# Mutating a nanobody against a Roadblock/LAMTOR2 domain protein

The starting design was a 116-residue nanobody, modelled against a Roadblock/LAMTOR2 domain-containing protein from Myxococcia. Structures and outcomes here were all computed, so every change in binding is a prediction rather than a measurement.

Target sequence: MIEEIQIPLQKICGSVDGALAATVMGFDGLPVDAYTHHEPGGELDISSLIIEFSSLLGQVKASAQMFAAGGLEEFSVRSERLTTIIRPLGEEHFIALALLPAGNTGKGRYLLRIHAPELIRFLS

Starting nanobody: QVQLVESGGGLVRTGGSLRLSCAASGSISSISQMKWYRQAPGLQREWIATITRYEPPRYASSVEGRFTGSRENEETVYLYLNNLEPEDTAVYYCEVFVGSQWKSYWGQGTQVTVSS

Computed backbone of the complex, before any changes:
């Protein structure tokens, strides 16, 4: 069970230039699993940042549905030292990929989309 | 809680070899990612190797070709240090990363000293 989630996390990070870490996390901010690919350096705390995003994502998801935009499919934040790409996995979880700013964001988005169905199956 | 014990360090001559081991115990059922680091006096801790169950090991360029990591079982990994040089002198640490907690656990380290 846990091994089934870890494999996609490692494959995504290994396939995306600039990948730092990936995680499957609940919207409650609790990690299901994570993989650290490279150390981010300095005082950058990726896990705490993604946990804070989980709270915001709940609000973003609710707003999209409230105003008839449908279900949230993707959320991303680009900052000077980090890019975070997030894709919901059903109603309770999401996958997040943290990248260096120069990282291959496009491939990251693609791989999160491609791996989402199998991750959703593992989580059900 | 996870506890780690590194072992296998010691004094060797330039060109020598050592095998370090890292054994994890505690309240986890399996470990999919273990990493090796080293820290020489006055320097920052340096990542050396990542040993996973599902992907080939990765190595820092400073040790690639000389160091080889392997997984013995679910709780134990080894790091084979070959063709050692005085610059490899450091305390070697293992880190176990527990993804379900997004947390790292560290051992106390094992000293490697390479003499001329």
């Amino acid at each position: 069970m846990i091994e089934e989630i870890q494999i996609p996390l490692q494959k995504i990070c290994g396939s995306v230039d600039g990948a730092l870490a990936a995680t499957v996390m609940g919207f409650d901010g609790l990690p299901v699993d994570a993989y650290t690919h490279h150390e981010p350096g300095g005082e950058l705390d990726i896990s705490s940042l993604i946990i804070e995003f989980s709270s915001l994502l709940g609000q973003v998801k609710a707003s999209a549905q409230m105003f008839a935009a449908g279900g949230l499919e993707e959320f991303s934040v680009r900052s000077e030292r980090l890019t975070t790409i997030i894709r919901p996995l059903g109603e309770e979880h999401f996958i997040a990929l943290a990248l260096l700013p120069a990282g291959n964001t496009g491939k990251g988005r693609y791989l999160l989309r491609i791996h989402a169905p199998e991750l959703i199956r593992f989580l059900s | 809680q996870v506890q780690l014990v590194e072992s296998g360090g010691g004094l060797v001559r330039t060109g020598g070899s050592l095998r370090l081991s890292c054994a994890a115990s505690g309240s986890i059922s399996s470990i999919s990612q273990m990493k090796w680091y080293r820290q020489a006096p006055g320097l920052q801790r340096e990542w050396i190797a990542t040993i996973t169950r599902y992907e080939p090991p990765r190595y820092a360029s400073s040790v690639e070709g000389r160091f080889t990591g392997s997984r013995e079982n679910e709780e134990t990994v080894y790091l084979y240090l070959n063709n050692l040089e005085p610059e490899d002198t450091a305390v070697y640490y293992c880190e176990v990363f527990v993804g379900s907690q997004w947390k790292s656990y560290w051992g106390q380290g094992t000293q490697v000293t390479v003499s001329s």

Numbering runs sequentially along each chain, with no antibody scheme. The nanobody's CDR2 lay against the target's N-terminal region, with Tyr54 covering target Glu3 and the helix residues Gln6, Ile7 and Gln10. From CDR1, Gln33 and Lys35 hydrogen-bonded to Thr36 on a target strand, and Lys35 formed a salt bridge with Glu39 in the following loop. CDR3 met the same strand through Phe97, Gly99 and Trp102. This design was the first reference, the running best against which each trial was compared.

## Trial 1: G99F

G99F made the modelled interaction much weaker. Gly99 had formed a backbone-to-backbone hydrogen bond with target Ala34, and the variant could not be placed reliably. Such a close approach may leave little room for a ring.

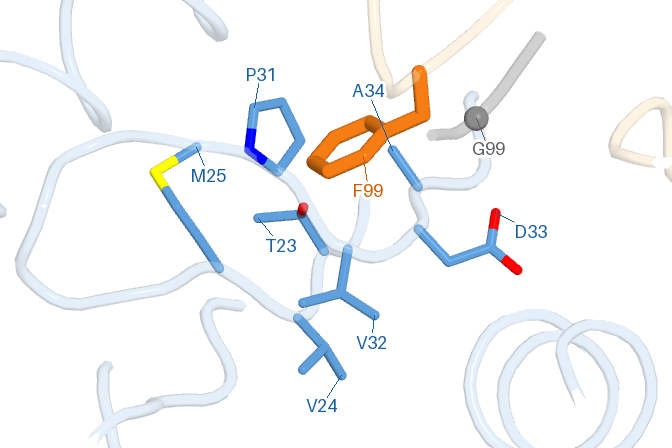
G99F overlaid on the earlier pose near target Val32, Asp33 and Ala34, with the old side chain gray, the new one orange and target residues blue. Throughout, dashed lines are the polar contacts of just the one model drawn; the text follows the consensus of the predictions, so the two can differ.

## Trial 2: Q33Y and F97L

With Q33Y and F97L, computed binding fell sharply. Gln33 had hydrogen-bonded to target Thr36, while Phe97 covered Ala34 through Thr36. No dependable pose emerged, and either mutation could have disturbed the fit along this strand.

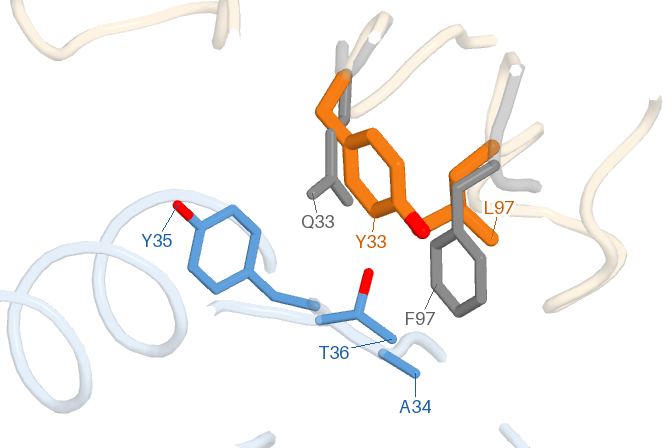
Q33Y and F97L overlaid on the earlier pose beside target Ala34, Tyr35 and Thr36.

## Trial 3: S30R and R53K

S30R with R53K was predicted to be beneficial, and the pair became the reference. Lys53 kept the salt bridge to target Glu3, and Arg30 brushed Ile2 and Glu3, where serine had made no steady contact. Extra positive charge near that glutamate may have helped, though neither mutation was tested alone. Nearby, binder Ser32 gained a hydrogen bond to target Gln6, and binder Thr52 moved from target Gln10 to Tyr35.

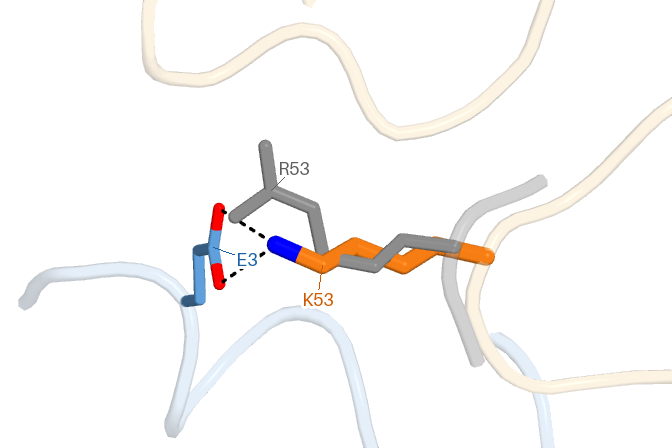
R53K beside target Glu3.

## Trial 4: Y54E and S100T

Computed binding went down with Y54E and S100T. Tyr54 had spanned target Glu3, Gln6, Ile7 and Gln10, whereas Ser100 only skimmed Pro31 through Ala34. The nanobody adopted a different pose in which neither new residue held a contact. Losing the ring and bringing negative charge near Glu3 is a plausible cause.

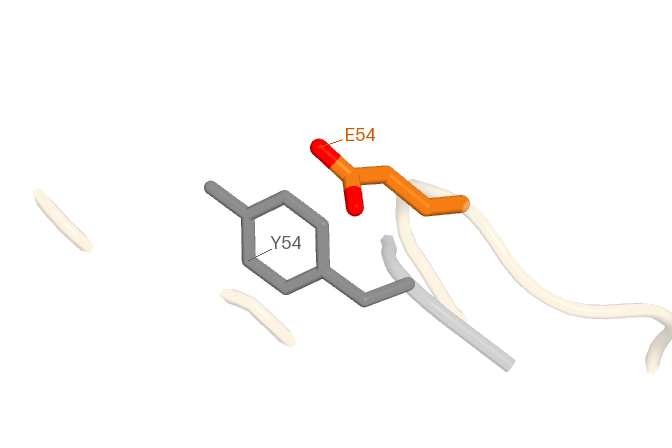
Y54E, with the old binder overlaid on the new pose and no target residue close enough to draw.

## Trial 5: S32T, E55A and R58S

The modelled interaction got stronger with S32T, E55A and R58S, and all three were carried forward. Thr32 traded serine's hydrogen bond with target Gln6 for side-chain and backbone bonds to Gln10. Ala55 still rested against Gln10, and Ser58 kept arginine's bonds to target His37 and His38, suggesting that neither contact needed a long side chain.

The pose also shifted. Framework Trp47 settled against target His38 and Glu39, and binder Gln33 bonded to the Ala34 backbone, while several bonds to Thr36 were lost. No single mutation can be credited.

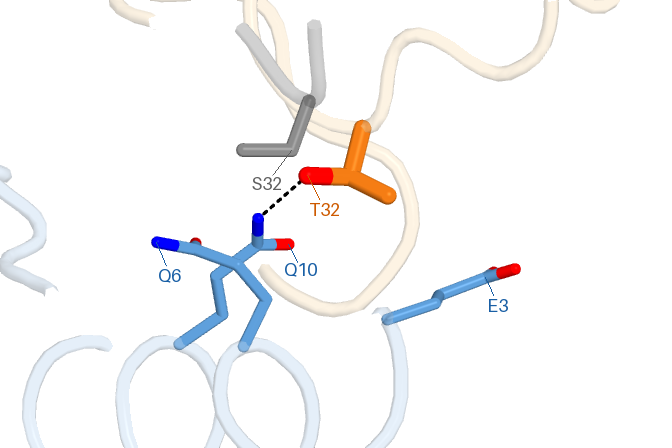
S32T among target Glu3, Gln6 and Gln10.

## Trial 6: T50A, Y59W and G99W

T50A, Y59W and G99W together were predicted to be strongly deleterious. Thr50 had leaned on target Tyr35, while Tyr59 and Gly99 made only glancing contacts. The variant's placement was uncertain, but the large ring at position 99 is a suspect, given G99F.

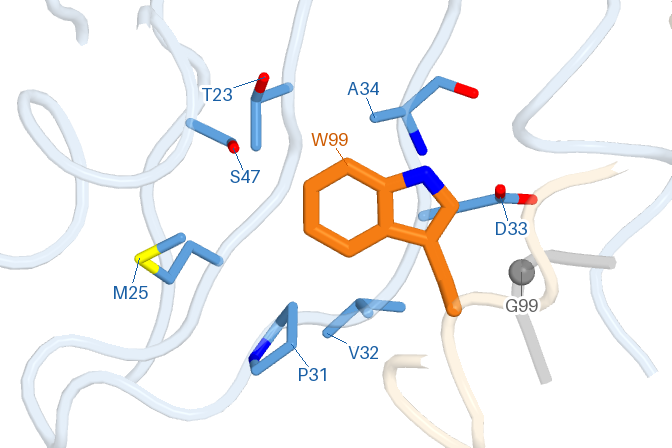
G99W near target Met25, Val32, Asp33 and Ala34.

## Trial 7: G99R

On its own, G99R lowered computed binding steeply. Gly99 had grazed target Val32 and Asp33, so arginine might have paired with the aspartate, yet no trustworthy pose formed. This position may need glycine's small size or backbone freedom.

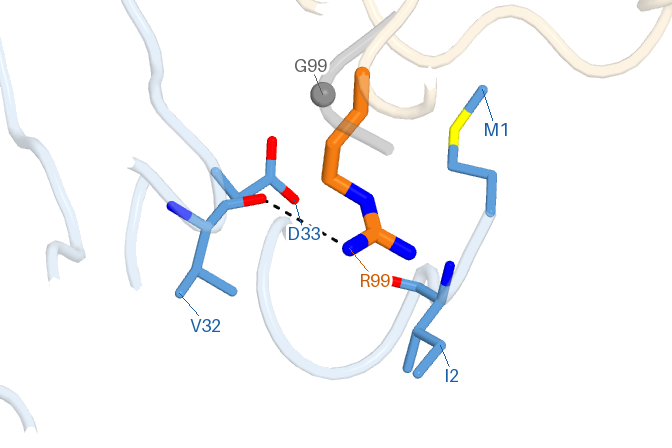
G99R near target Met1, Ile2, Val32 and Asp33.

## Trial 8: Q33K

Q33K left the modelled interaction far weaker. Gln33 had lain against target Tyr35 and hydrogen-bonded to the Ala34 backbone. The variant had no reliable pose, perhaps because lysine's charge is costly to bury where a neutral amide fitted.

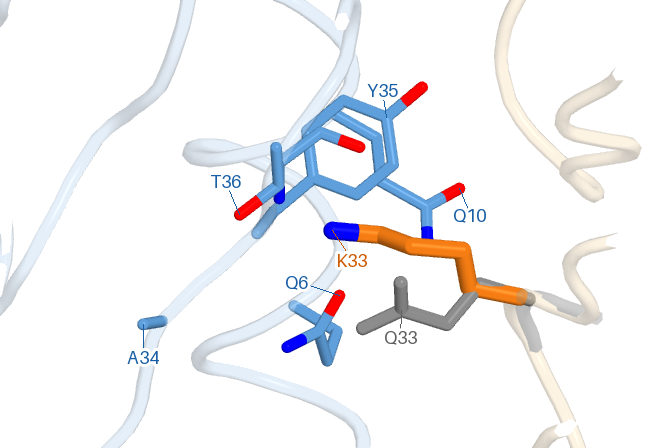
Q33K overlaid on the earlier pose near target Gln10, Ala34 and Tyr35.

## Trial 9: T50P, Y54R and P56L

A large drop in computed binding followed T50P, Y54R and P56L. Thr50 had touched target Tyr35, Tyr54 had covered Glu3, Ile7 and Gln10, and Pro56 had skimmed Gly14 and His37. The complex could not be modelled with confidence. Removing the ring and relocating a proline could each have unsettled CDR2.

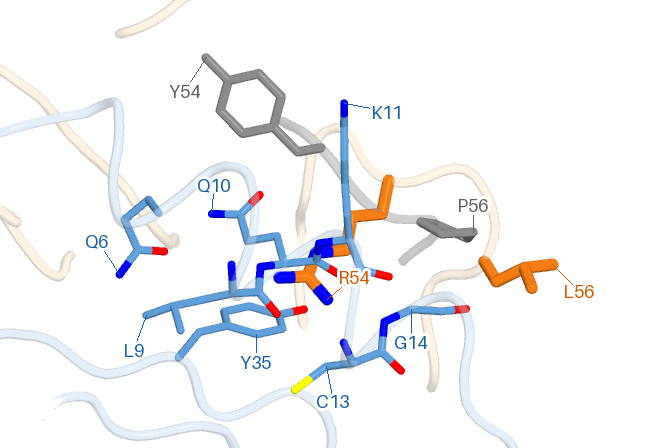
Y54R and P56L overlaid on the earlier pose near target Gln10, Lys11 and Gly14.

## Trial 10: K53H and Y54M

K53H plus Y54M was predicted to be highly deleterious, and the pose became uncertain. Lys53 and Tyr54 had both bonded to target Glu3. Mostly neutral histidine is a poor salt-bridge partner, and methionine lacks tyrosine's hydroxyl and flat face, so either could be responsible.

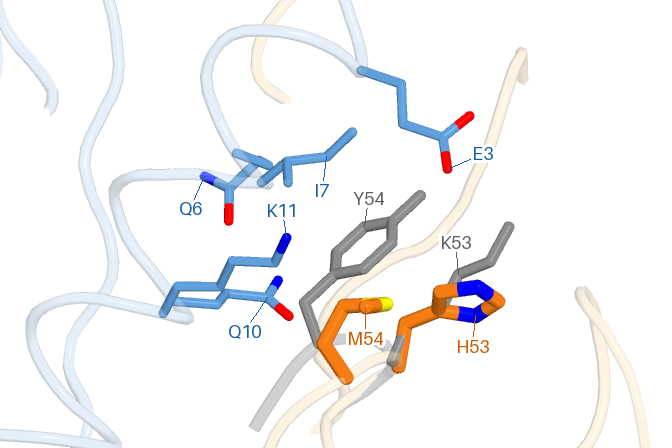
K53H and Y54M overlaid on the earlier pose near target Glu3, Ile7 and Gln10.

## Trial 11: T32S, A55G and S58R

The modelled interaction weakened greatly with T32S, A55G and S58R, leaving no dependable pose. Thr32 and Ala55 had contacted target Gln10, and Ser58 had held His37 and His38. Two mutations restored earlier residues, so this variant differed from the trial 3 design only by glycine replacing glutamate at 55. That points to Gly55, which may loosen the loop.

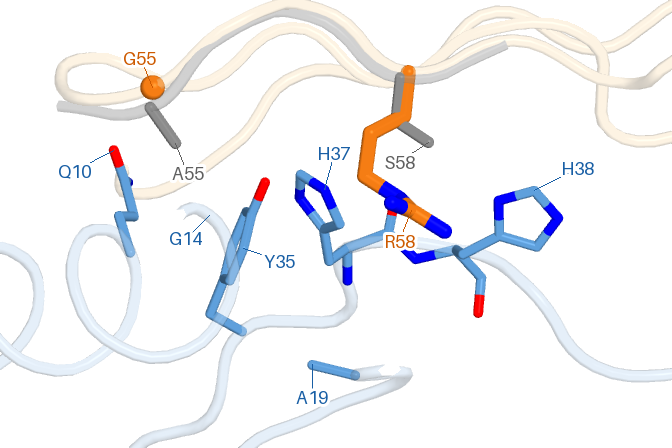
S58R and A55G overlaid on the earlier pose near target Gln10, His37 and His38.

## Trial 12: A55G and Y59S

Computed binding plunged with A55G and Y59S. Ala55 had rested on target Gln10, while Tyr59 only brushed His38. The variant could not be positioned reliably, which fits a need for a side chain at 55, although Y59S may have contributed.

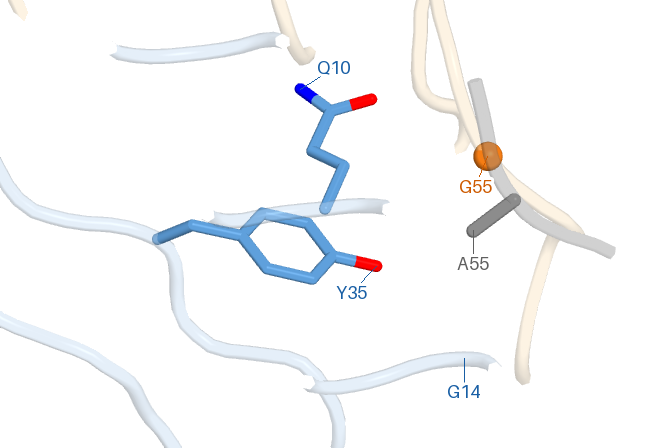
A55G near target Gln10, Gly14 and Tyr35.

## Trial 13: F97I

F97I was predicted to be deleterious. Phe97 had lightly touched target Asp33 and Ala34, and isoleucine made no steady contact. Binder Tyr37 also lost its hydrogen bond to target Glu39, and Tyr54 its packing against Glu3, so the ring may help seat the wider interface.

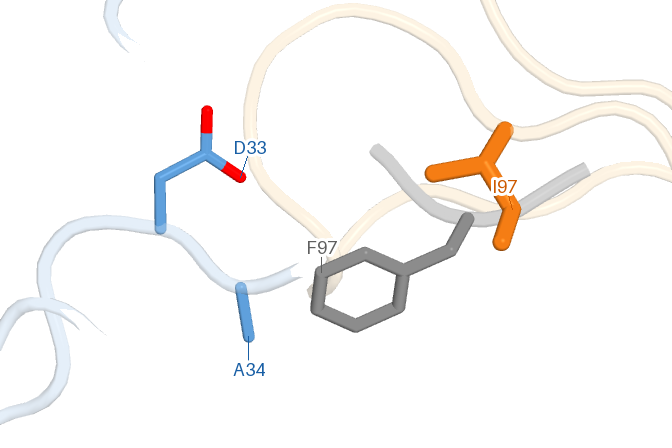
F97I near target Asp33 and Ala34.

## Trial 14: T52P

Computed binding went up with T52P, which joined the reference. Like threonine, proline lay against target Gln10 and Tyr35. Binder Thr32 gained contact with target Gln6, while Gln33 lost its bond to Ala34. These contacts hardly explain the gain, but proline may stiffen CDR2 in a suitable shape.

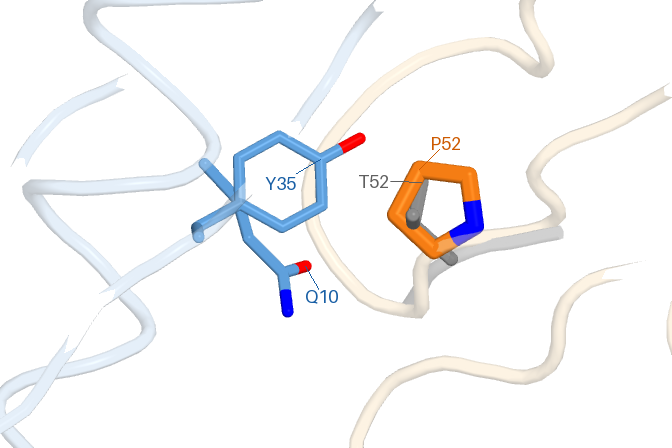
T52P beside target Gln10 and Tyr35.

## Trial 15: P52I, P56Q and W102T

Combining P52I, P56Q and W102T made the modelled interaction much weaker. Pro52 had touched target Gln10 and Tyr35, Pro56 had grazed His37, and Trp102 had covered Pro31, Asp33 and Ala34. No credible pose remained, possibly because two loop constraints and a broad ring vanished together.

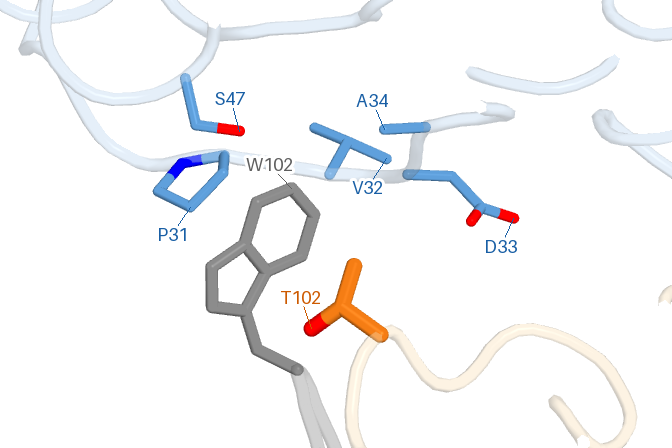
W102T overlaid on the earlier pose near target Pro31, Asp33 and Ala34.

## Trial 16: S58D, F97L and G99L

S58D, F97L and G99L were predicted to be severely deleterious. Asp58 bonded to target His38 but lost serine's bond to the His37 backbone. Leu97 made no steady contact, and Leu99 pressed against target Asp33. Binder Trp102 lost Asp33 and Ala34, suggesting that the CDR3 changes displaced it.

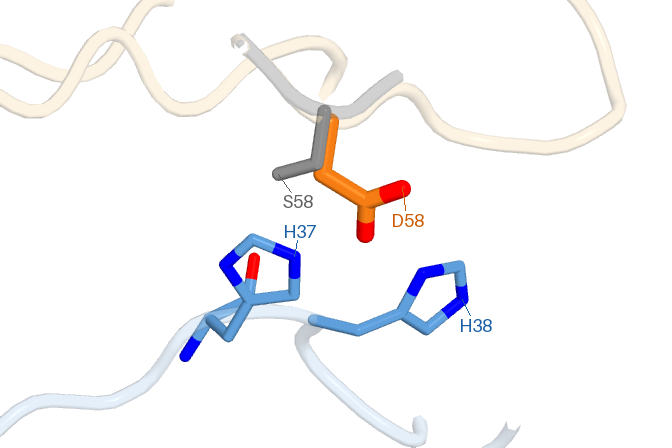
S58D beside target His37 and His38.

## Trial 17: M34R

M34R was predicted to be neutral and was not kept. Neither residue made steady contact with the target. This position usually faces a nanobody's core, so arginine could still carry a folding cost.

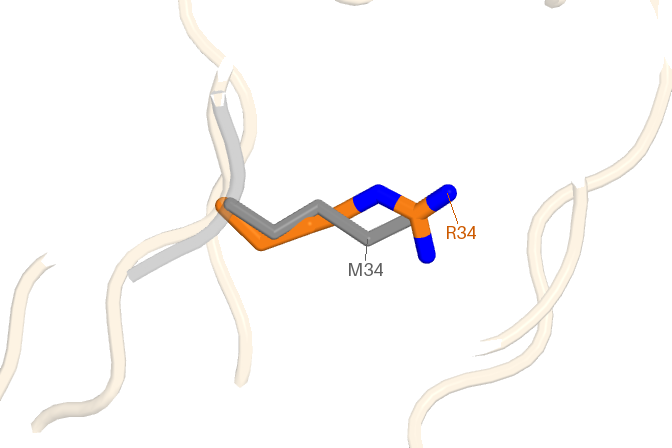
M34R, with no target residue close enough to draw.

## Trial 18: T50I, P52F and W102K

With T50I, P52F and W102K, computed binding went down sharply. The pose changed: Ile50 left target Tyr35 and His37 for Pro31, Phe52 left Gln10 and Tyr35 for Asp33 and Ala34, and Lys102 left the strand for the C-terminal Ser124. The bulkier residues at 50 and 52 may not have fitted beside Tyr35.

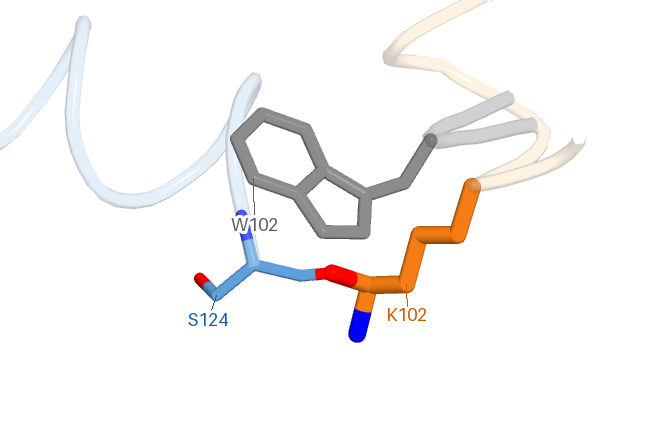
W102K beside target Ser124, with the old binder overlaid on the new pose.

## Trial 19: Y54R, A55L and Y59K

The modelled interaction became far weaker with Y54R, A55L and Y59K. Tyr54 had covered target Ile7 and Gln10, Ala55 had met Gln10, and Tyr59 had skimmed His38. The pose was unresolved. Every replacement of Tyr54 fared poorly, though none was tried alone.

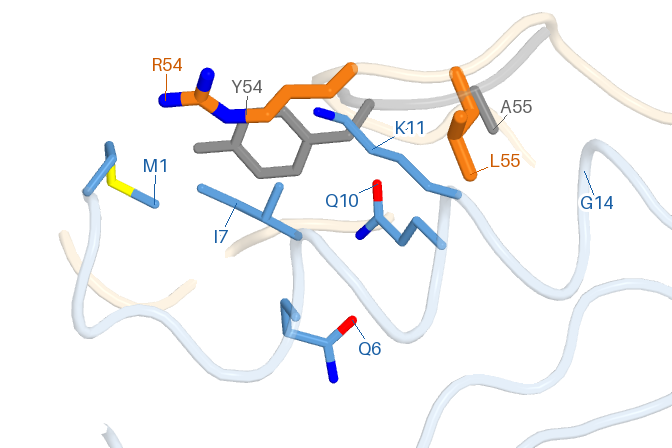
Y54R and A55L overlaid on the earlier pose near target Ile7, Gln10 and Lys11.

## The final design

The best design came from trial 14 and carried S30R, S32T, T52P, R53K, E55A and R58S. Its predicted binding was far stronger than the starting design's, and its interface was modelled with confidence.

Final nanobody: QVQLVESGGGLVRTGGSLRLSCAASGSISRITQMKWYRQAPGLQREWIATIPKYAPPSYASSVEGRFTGSRENEETVYLYLNNLEPEDTAVYYCEVFVGSQWKSYWGQGTQVTVSS

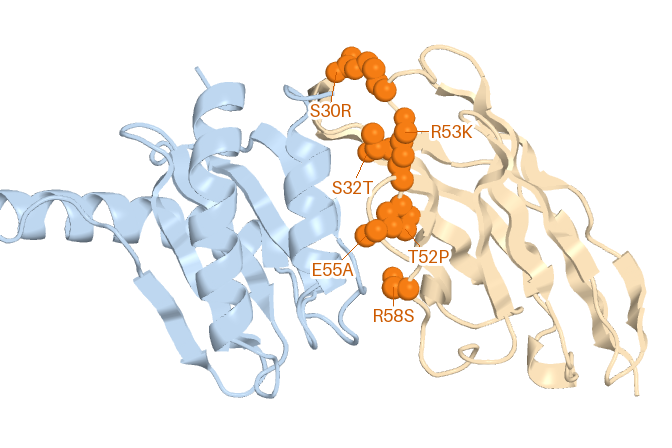
The final complex, with the target pale blue, the binder pale orange and side chains that differ from the start as orange spheres.

## What this target wants

The predictions favor a binder that surrounds target Gln10 and Tyr35. Binder Thr32 and the backbones of Lys53 and Tyr54 hydrogen-bonded to Gln10, with the Tyr54 ring over Ile7 and a small Ala55 alongside. Against Tyr35, they favor neutral, modestly sized residues: Gln33, Thr50 and Pro52.

At the target's His37 to Glu39 loop, the favored design offered hydrogen bonds from Ser58 and Tyr37, aromatic packing from Trp47 and a positive charge from Lys35, though the last three were never varied. In CDR3, the predictions favor aromatic Phe97 and Trp102, the latter covering target Pro31, Asp33 and Ala34.

The clearest things to avoid, each tested alone, are a large side chain at binder position 99, lysine at 33 and isoleucine at 97. Combined mutations also argue against glycine at 55 and against giving up the rings at 54 and 102.